The target was a regulatory protein, or possibly one domain of it, and the binder was a nanobody (VHH).

Target sequence: MPSFKIDLSTAVVFVATAPEPKMVNKKTGERAVDRETNASLSTVGLLVSDEGEGNLYQVTVPETGLPEGLTPGMPVRVVGLKARDWENEFNGQKRHGISFRAVALTAGA

Starting nanobody: QVQLVESGGGLVQAGGSLRLSCAASGSTSSIRFVGWYRQAPGKQRELVAAIILMSSIVYADSVKGRFTLSRDNAKNTVYLQMNSLKPEDTAVYYCNVYTETNYWGQGTQVTVSS

Predicted structure:
């Protein structure tokens, strides 16, 4: 499935939830990694306010693209935000959703 | 500097309602973000609802339609009205504001019994 670039040029973005390691297997502690760079991946909650509307997104970001000290409520800029549809099957039931990934976050305005 | 005082937590049966309050004092004119978060034992702290730049209100999907965030600017107080409460809403609820840094309240316990 193709990914879609998300235009944030008119948006203001805040950290909703601080970055947390993205796991492949929580029991073993195995981390998810970027397939091209082998950088470990984290997920971060972002609040996006655009044209009077606010939305909450869970966004995957490589740790090489995360500044230190991100805390809830802190404003950030988002580099390279993309969305992609996904679908899989679990116990005979189809599940689907949208995943979000960004190249980096930068602190500030 | 901002000080936050949360109140309104308690024990309630499923299907019931509670209203949480977060009263802010100190240098409140620079607040850019006000959020309610919750944390259940052994779980990550998660966003429940937030007001961004005094206009945009965002809710977590799990609480949309049940919780309402509002404010009283004269009292510098933000309210979280929680209706149709479920046992999975049980958590410590924290108020957070952002100016140039974060300020957190001490938390208020909400317990929803089945």
């Amino acid at each position: 499935m193709p990914s879609f670039k998300i235009d944030l040029s008119t948006a203001v973005v805040f950290v909703a939830t601080a970055p947390e390691p993205k796991m492949v297997n929580k029991k073993t502690g195995e981390r998810a990694v970027d397939r091209e760079t082998n950088a470990s991946l984290s997920t971060v909650g972002l609040l996006v306010s655009d044209e009077g509307e606010g939305n909450l997104y869970q966004v995957t970001v490589p740790e090489t693209g995360l500044p230190e000290g991100l805390t809830p409520g802190m404003p950030v800029r988002v580099v390279g935000l993309k969305a992609r549809d996904w679908e899989n099957e679990f116990n005979g039931q189809k599940r689907h959703g949208i995943s979000f990934r960004a190249v980096a976050l930068t602190a500030g305005a | 500097q901002v000080q936050l005082v949360e109140s309104g937590g308690g024990l309630v049966q499923a299907g019931g309602s509670l209203r949480l309050s977060c009263a802010a004092s100190g240098s409140t004119s620079s607040i850019r973000f006000v959020g309610w978060y919750r944390q259940a034992p052994g779980k990550q702290r998660e966003l429940v609802a937030a007001i961004i730049l005094m206009s945009s209100i965002v809710y977590a999907d799990s609480v949309k339609g049940r919780f309402t965030l509002s404010r009283d600017n004269a009292k510098n107080t933000v309210y979280l009205q929680m209706n149709s409460l479920k046992p999975e809403d049980t958590a410590v609820y924290y108020c957070n504001v952002y100016t140039e840094t974060n300020y957190w309240g001490q938390g208020t316990q909400v317990t929803v019994s089945s």

The site combined a largely hydrophobic strand surface, including target V12, F14, A16, L47 and L56, with a loop running from T71 to P75. Target E20, S49 and E53 offered further polar groups. Numbering is sequential along each chain and follows no antibody scheme. Every structure and outcome here was computed, and none was measured in an experiment.

In the starting model, binder F33 in CDR1 and I52, L53, S56 and V58 in CDR2 met the strands, while Y98 and N102 in CDR3 met the loop. Framework residues Y37, Q44, L47 and W104 also touched the target. Each variant was built from, and compared with, the best design so far, called the incumbent.

## Variant 1: I52→V

The replacement I52→V in CDR2 ranked higher than the starting design and became the incumbent. Valine packed against target F14 and L47 just as isoleucine had, while the binder's own L47 lost contact with target L47. Valine is one carbon smaller and may have fitted more easily, though the contacts alone did not explain the gain.

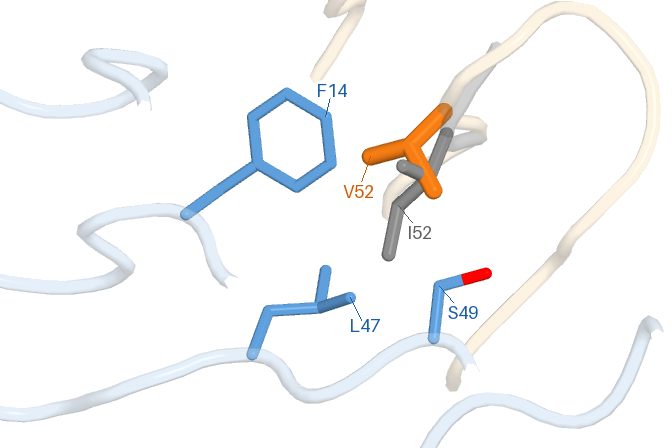
I52→V beside target F14, L47 and S49, with the old side chain gray, the new one orange and target residues blue. In every panel, a dashed line is a polar contact in that particular model; the text counts only contacts that most of the models share.

## Variant 2: I57→V

Making I57→V in CDR2 left the ranking about level, and the incumbent stayed. Isoleucine had only grazed target G54, and valine made no lasting contact. Binder S56 traded its hydrogen bond to target S49 for bonds to the backbone of G52 and G54, with no evident net benefit.

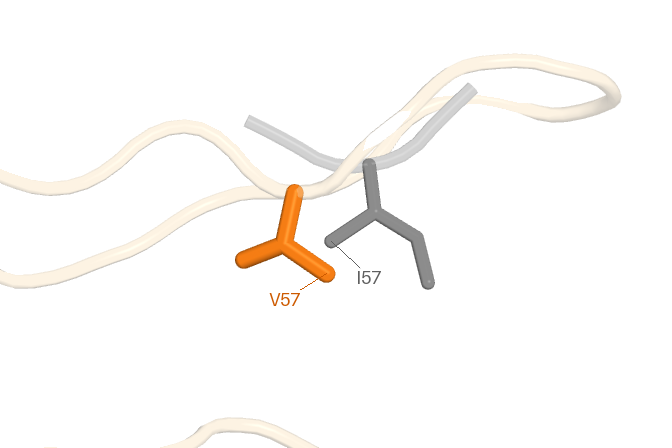
I57→V, with no target residue near enough to be drawn.

## Variant 3: N96→H

N96→H in CDR3 was predicted to destabilize the complex and was dropped. Histidine packed against target P72, which asparagine had hardly reached. Elsewhere, binder F33 gained contact with target L47, and binder V58 lost target N55. Added contact was therefore no guarantee of improvement; perhaps the rigid, polar ring suited this spot poorly.

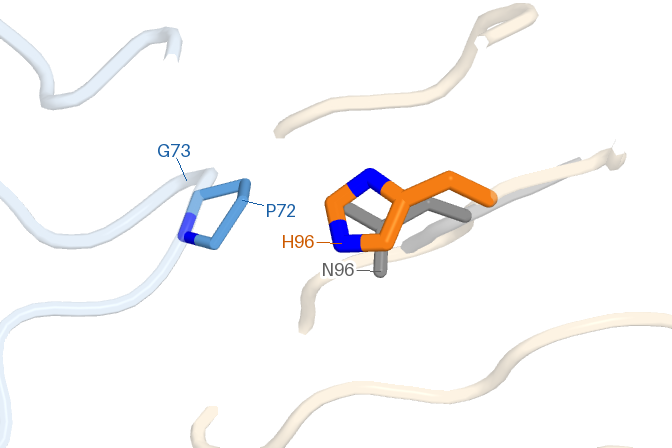
N96→H beside target P72 and G73.

## Variant 4: S56→N, V58→F

Together, S56→N and V58→F in CDR2 ranked lower. Asparagine gave up serine's hydrogen bond to target S49. Phenylalanine kept valine's contacts with target L47, G54 and L56 but lost N55, and binder L47 came away from target L56. The larger side chains may have disturbed a close fit, although neither was tested alone.

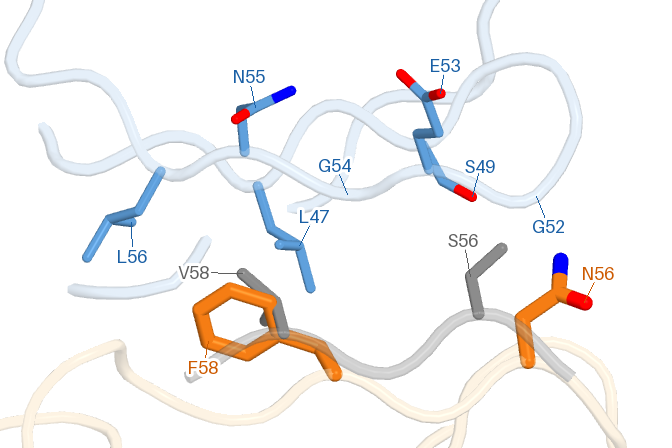
V58→F and S56→N with target L47, S49 and G52 through L56.

## Variant 5: L53→F, I57→Q

The CDR2 pair L53→F and I57→Q ranked below the incumbent. Leucine had rested against target V12 and F14, whereas phenylalanine found no stable contact. Position 57 brushed target G54 both before and after, so the lost hydrophobic packing at 53 was the likelier cause.

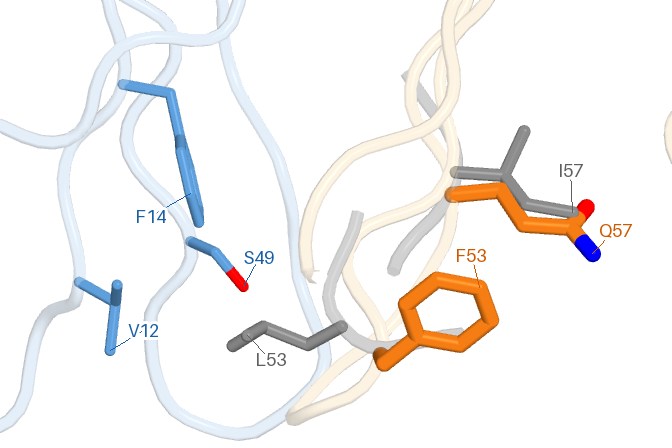
L53→F and I57→Q with target V12, F14 and S49.

## Variant 6: V52→Y, Y59→A, Y98→H, N102→Y

Combining V52→Y and Y59→A in CDR2 with Y98→H and N102→Y in CDR3 was predicted to destabilize the complex greatly. Tyrosine 52 kept the old packing and added hydrogen bonds to target S49 and the G54 backbone, while position 59 stayed marginal. On the loop, histidine 98 retained target P75 but lost G73 and M74, and tyrosine 102 lost the hydrogen bonds to target T71 and the P72 backbone.

Binder Y37, S56 and V58 also lost interactions. The new bonds at 52 apparently could not offset such widespread losses.

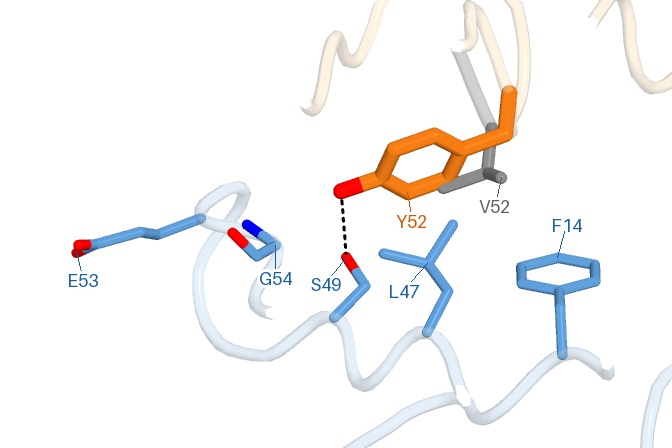
V52→Y among target F14, L47, S49, E53 and G54.

## Variant 7: F33→Y, S56→T

With F33→Y in CDR1 and S56→T in CDR2, the design ranked higher, and both replacements were carried forward. Tyrosine preserved the ring's packing against target F14 and G73. Threonine kept the hydrogen bond to target S49 and added packing against E53, plausibly through its extra methyl group. Either replacement could have supplied the gain.

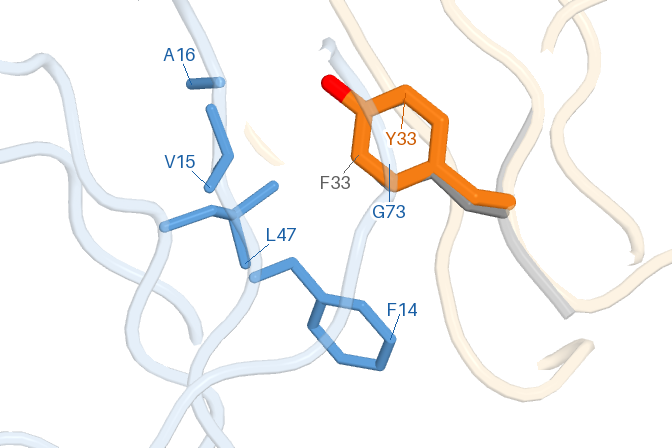
F33→Y with target F14, V15, A16, L47 and G73.

## Variant 8: L53→W

On its own, L53→W in CDR2 ranked lower. Tryptophan lost leucine's packing against target V12 and F14 and made no steady contact in return. As with phenylalanine, this suggested that the patch accommodated a branched aliphatic side chain better than a broad ring.

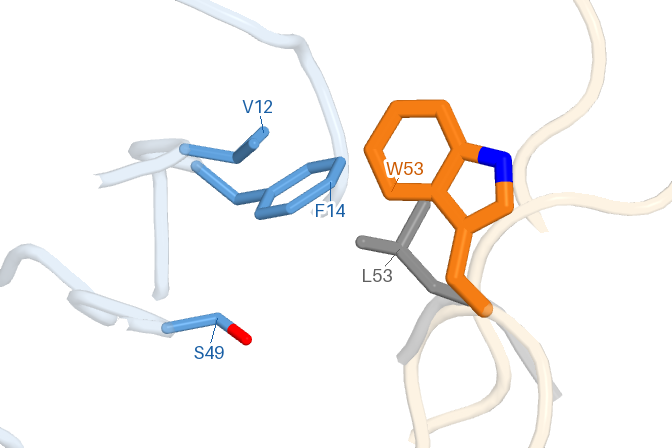
L53→W with target V12, F14 and S49.

## Variant 9: V52→F, L53→W

Pairing V52→F with L53→W in CDR2 sent the design far down the ranking. The nanobody could not be placed reliably on the target, so its new contacts were unknown. Valine and leucine had together covered target V12, F14 and L47, and adjacent aromatic rings may have overcrowded that surface.

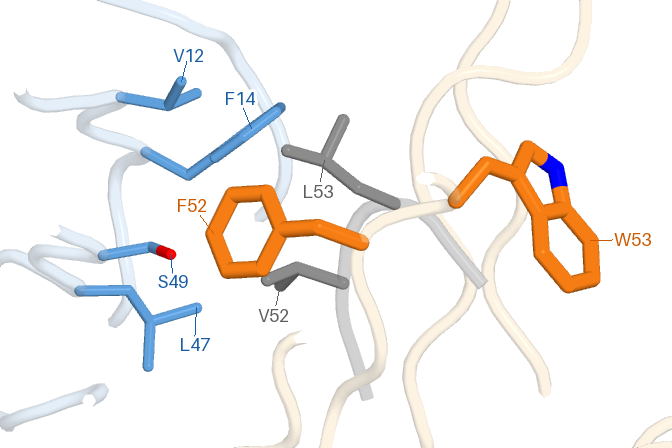
V52→F and L53→W with target V12, F14, L47 and S49.

## Variant 10: A50→D, L53→F

A50→D and L53→F, both in CDR2, were predicted to be strongly destabilizing. No dependable binding geometry emerged. Alanine had lain at the edge of target L47, where aspartate would bring a charge near a hydrophobic side chain. That may have compounded the loss of leucine 53.

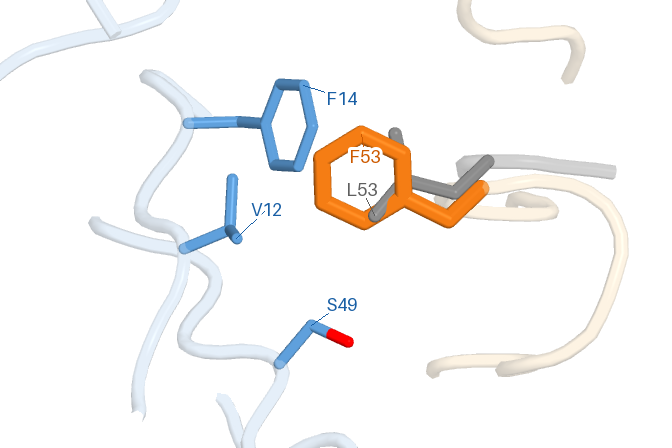
L53→F laid onto the earlier design's pose, with target V12, F14 and S49.

## Variant 11: A50→K, T56→N

The variant carrying A50→K and T56→N in CDR2 ranked far lower. Its position on the target was uncertain. Lysine would put both length and charge beside target L47, while asparagine replaced a threonine that had engaged target S49 and E53. Both signs of charge at 50 had now fared badly, though always alongside another replacement.

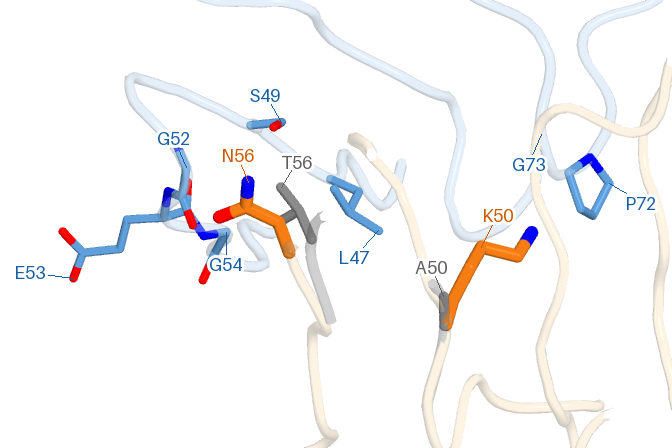
T56→N and A50→K laid onto the earlier design's pose, with target residues including L47, S49 and E53.

## Variant 12: Y33→R, N96→R, Y98→L, N102→L

Y33→R in CDR1, together with N96→R, Y98→L and N102→L in CDR3, ranked far below the incumbent. The prediction gave no trustworthy arrangement of the chains. The replacements removed rings that had covered target F14 and G73 through P75, along with the amide that had hydrogen-bonded to the loop. Placing arginines against this mostly uncharged surface was probably costly too.

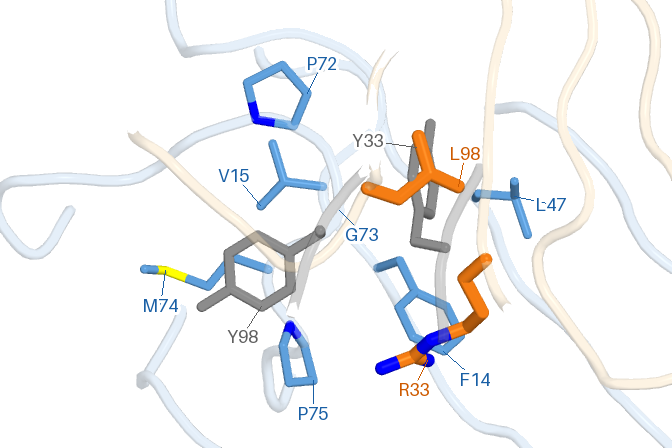
Y98→L and Y33→R laid onto the earlier design's pose, with target F14, V15, L47 and P72 through P75.

## Variant 13: T99→N, N102→S

The CDR3 replacements T99→N and N102→S were predicted to stabilize the complex, giving a new incumbent. Position 99 had no lasting target contact in either form. Serine 102 reproduced asparagine's packing against target T71 and its hydrogen bonds to T71 and the P72 backbone, while binder T56 lost its bond to target S49. A smaller polar side chain evidently sufficed, but the contacts did not account for the improvement.

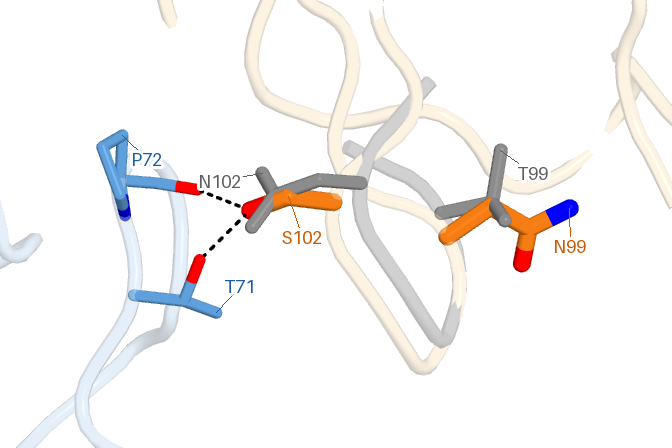
N102→S and T99→N with target T71 and P72.

## Variant 14: R32→Q, M54→G, I57→K, N96→M

R32→Q in CDR1, M54→G and I57→K in CDR2, and N96→M in CDR3 together ranked higher, and all were kept. Position 32 remained peripheral, and 54 and 57 made no steady target contact. Methionine 96 packed against target P72, which asparagine had only skimmed, and binder Y33 gained target L47.

Histidine 96 had brought similar contacts yet ranked lower. A flexible, nonpolar chain may suit the proline ring better, but methionine's contribution was not isolated.

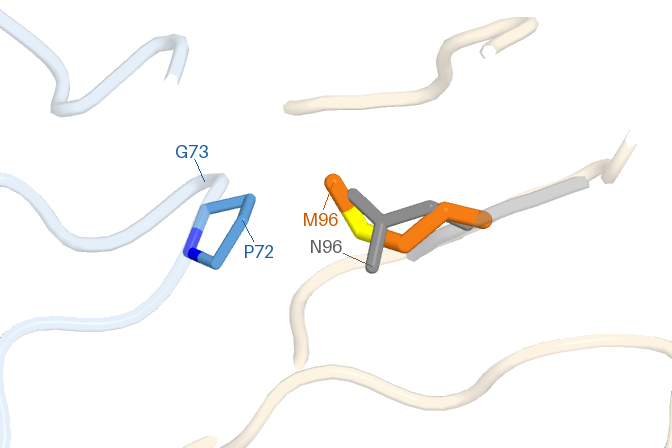
N96→M beside target P72 and G73.

## Variant 15: Y33→F, T56→I, Y98→K, S102→N

Spread across the three CDRs, Y33→F, T56→I, Y98→K and S102→N produced a large predicted destabilization. The binding mode was unresolved. Binder F33 and N102 had both served in earlier incumbents, so suspicion fell on the others: lysine removed the ring lying against target G73, M74 and P75, and isoleucine removed a hydroxyl near target E53.

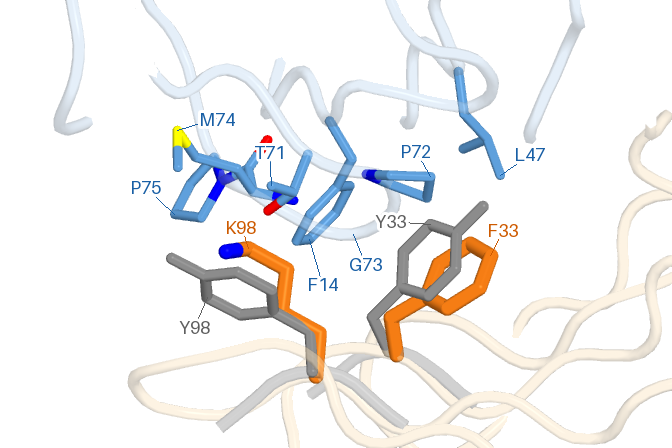
Y98→K and Y33→F laid onto the earlier design's pose, with target F14, L47 and T71 through P75.

## Variant 16: L53→Y, S102→Y

Introducing L53→Y in CDR2 and S102→Y in CDR3 lowered the ranking sharply. No reliable complex was modelled. Earlier variants offered a possible reading, since rings at 53 had lost target V12 and F14, and tyrosine at 102 had lost the hydrogen bonds to target T71 and P72.

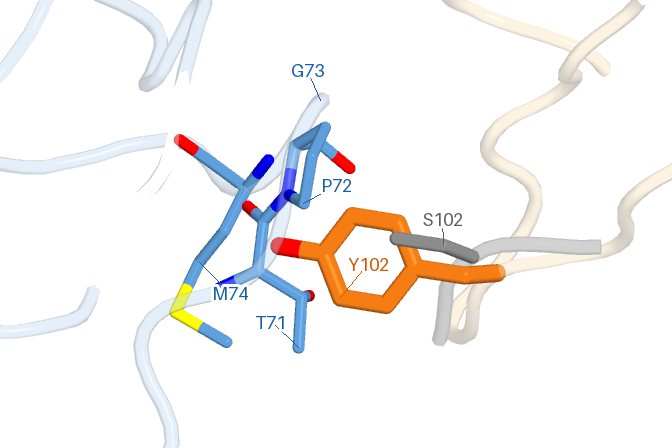
S102→Y laid onto the earlier design's pose, with target T71 through M74.

## Variant 17: Y59→K, S102→F

Y59→K in CDR2 with S102→F in CDR3 ranked far lower, leaving the incumbent in place. New contacts could not be assigned with confidence. Tyrosine 59 had only brushed target L56, whereas serine 102 had hydrogen-bonded to target T71 and the P72 backbone. Phenylalanine's side chain cannot make those bonds, which made it the likelier cause.

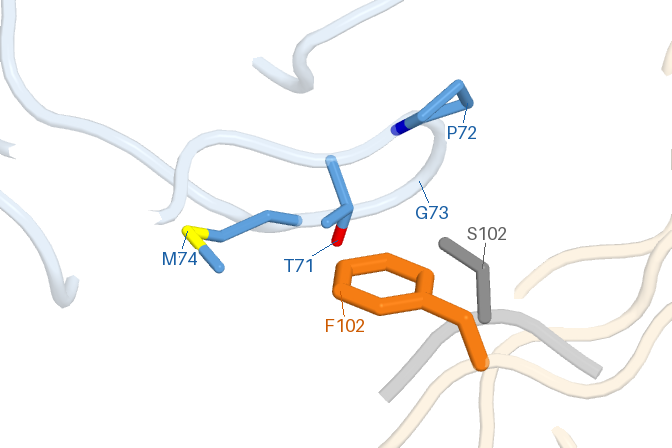
S102→F laid onto the earlier design's pose, with target T71 through M74.

## The final design and the target's preferences

Variant 14 was the best overall and ranked far higher than the start, with a confidently predicted interface. It carried R32→Q, F33→Y, I52→V, M54→G, S56→T, I57→K, N96→M, T99→N and N102→S.

Final nanobody: QVQLVESGGGLVQAGGSLRLSCAASGSTSSIQYVGWYRQAPGKQRELVAAIVLGSTKVYADSVKGRFTLSRDNAKNTVYLQMNSLKPEDTAVYYCMVYNETSYWGQGTQVTVSS

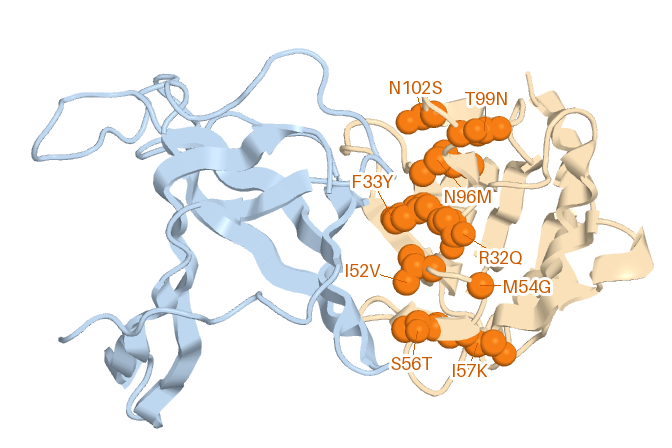
The whole final complex, with the target pale blue, the binder pale orange and side chains that differ from the start as orange spheres.

Over the strands, the predictions favored an aromatic ring at binder 33 and compact aliphatic side chains at 52, 53 and 58, covering target V12, F14, L47 and L56. A small hydroxyl-bearing residue suited binder 56, near target S49 and E53. Against the loop, they favored tyrosine at binder 98, a small hydrogen-bonding residue at 102 and, less certainly, methionine at 96. Framework Y37, Q44, L47 and W104 completed the interface, but alternatives there were never tried.

The clearest things to avoid were aromatic rings at binder 53 and histidine at 96. On the evidence of combined replacements only, the predictions also disfavored rings at 52 or 58, charge at 50, asparagine at 56, bulky side chains at 102 and loss of the tyrosine at 98.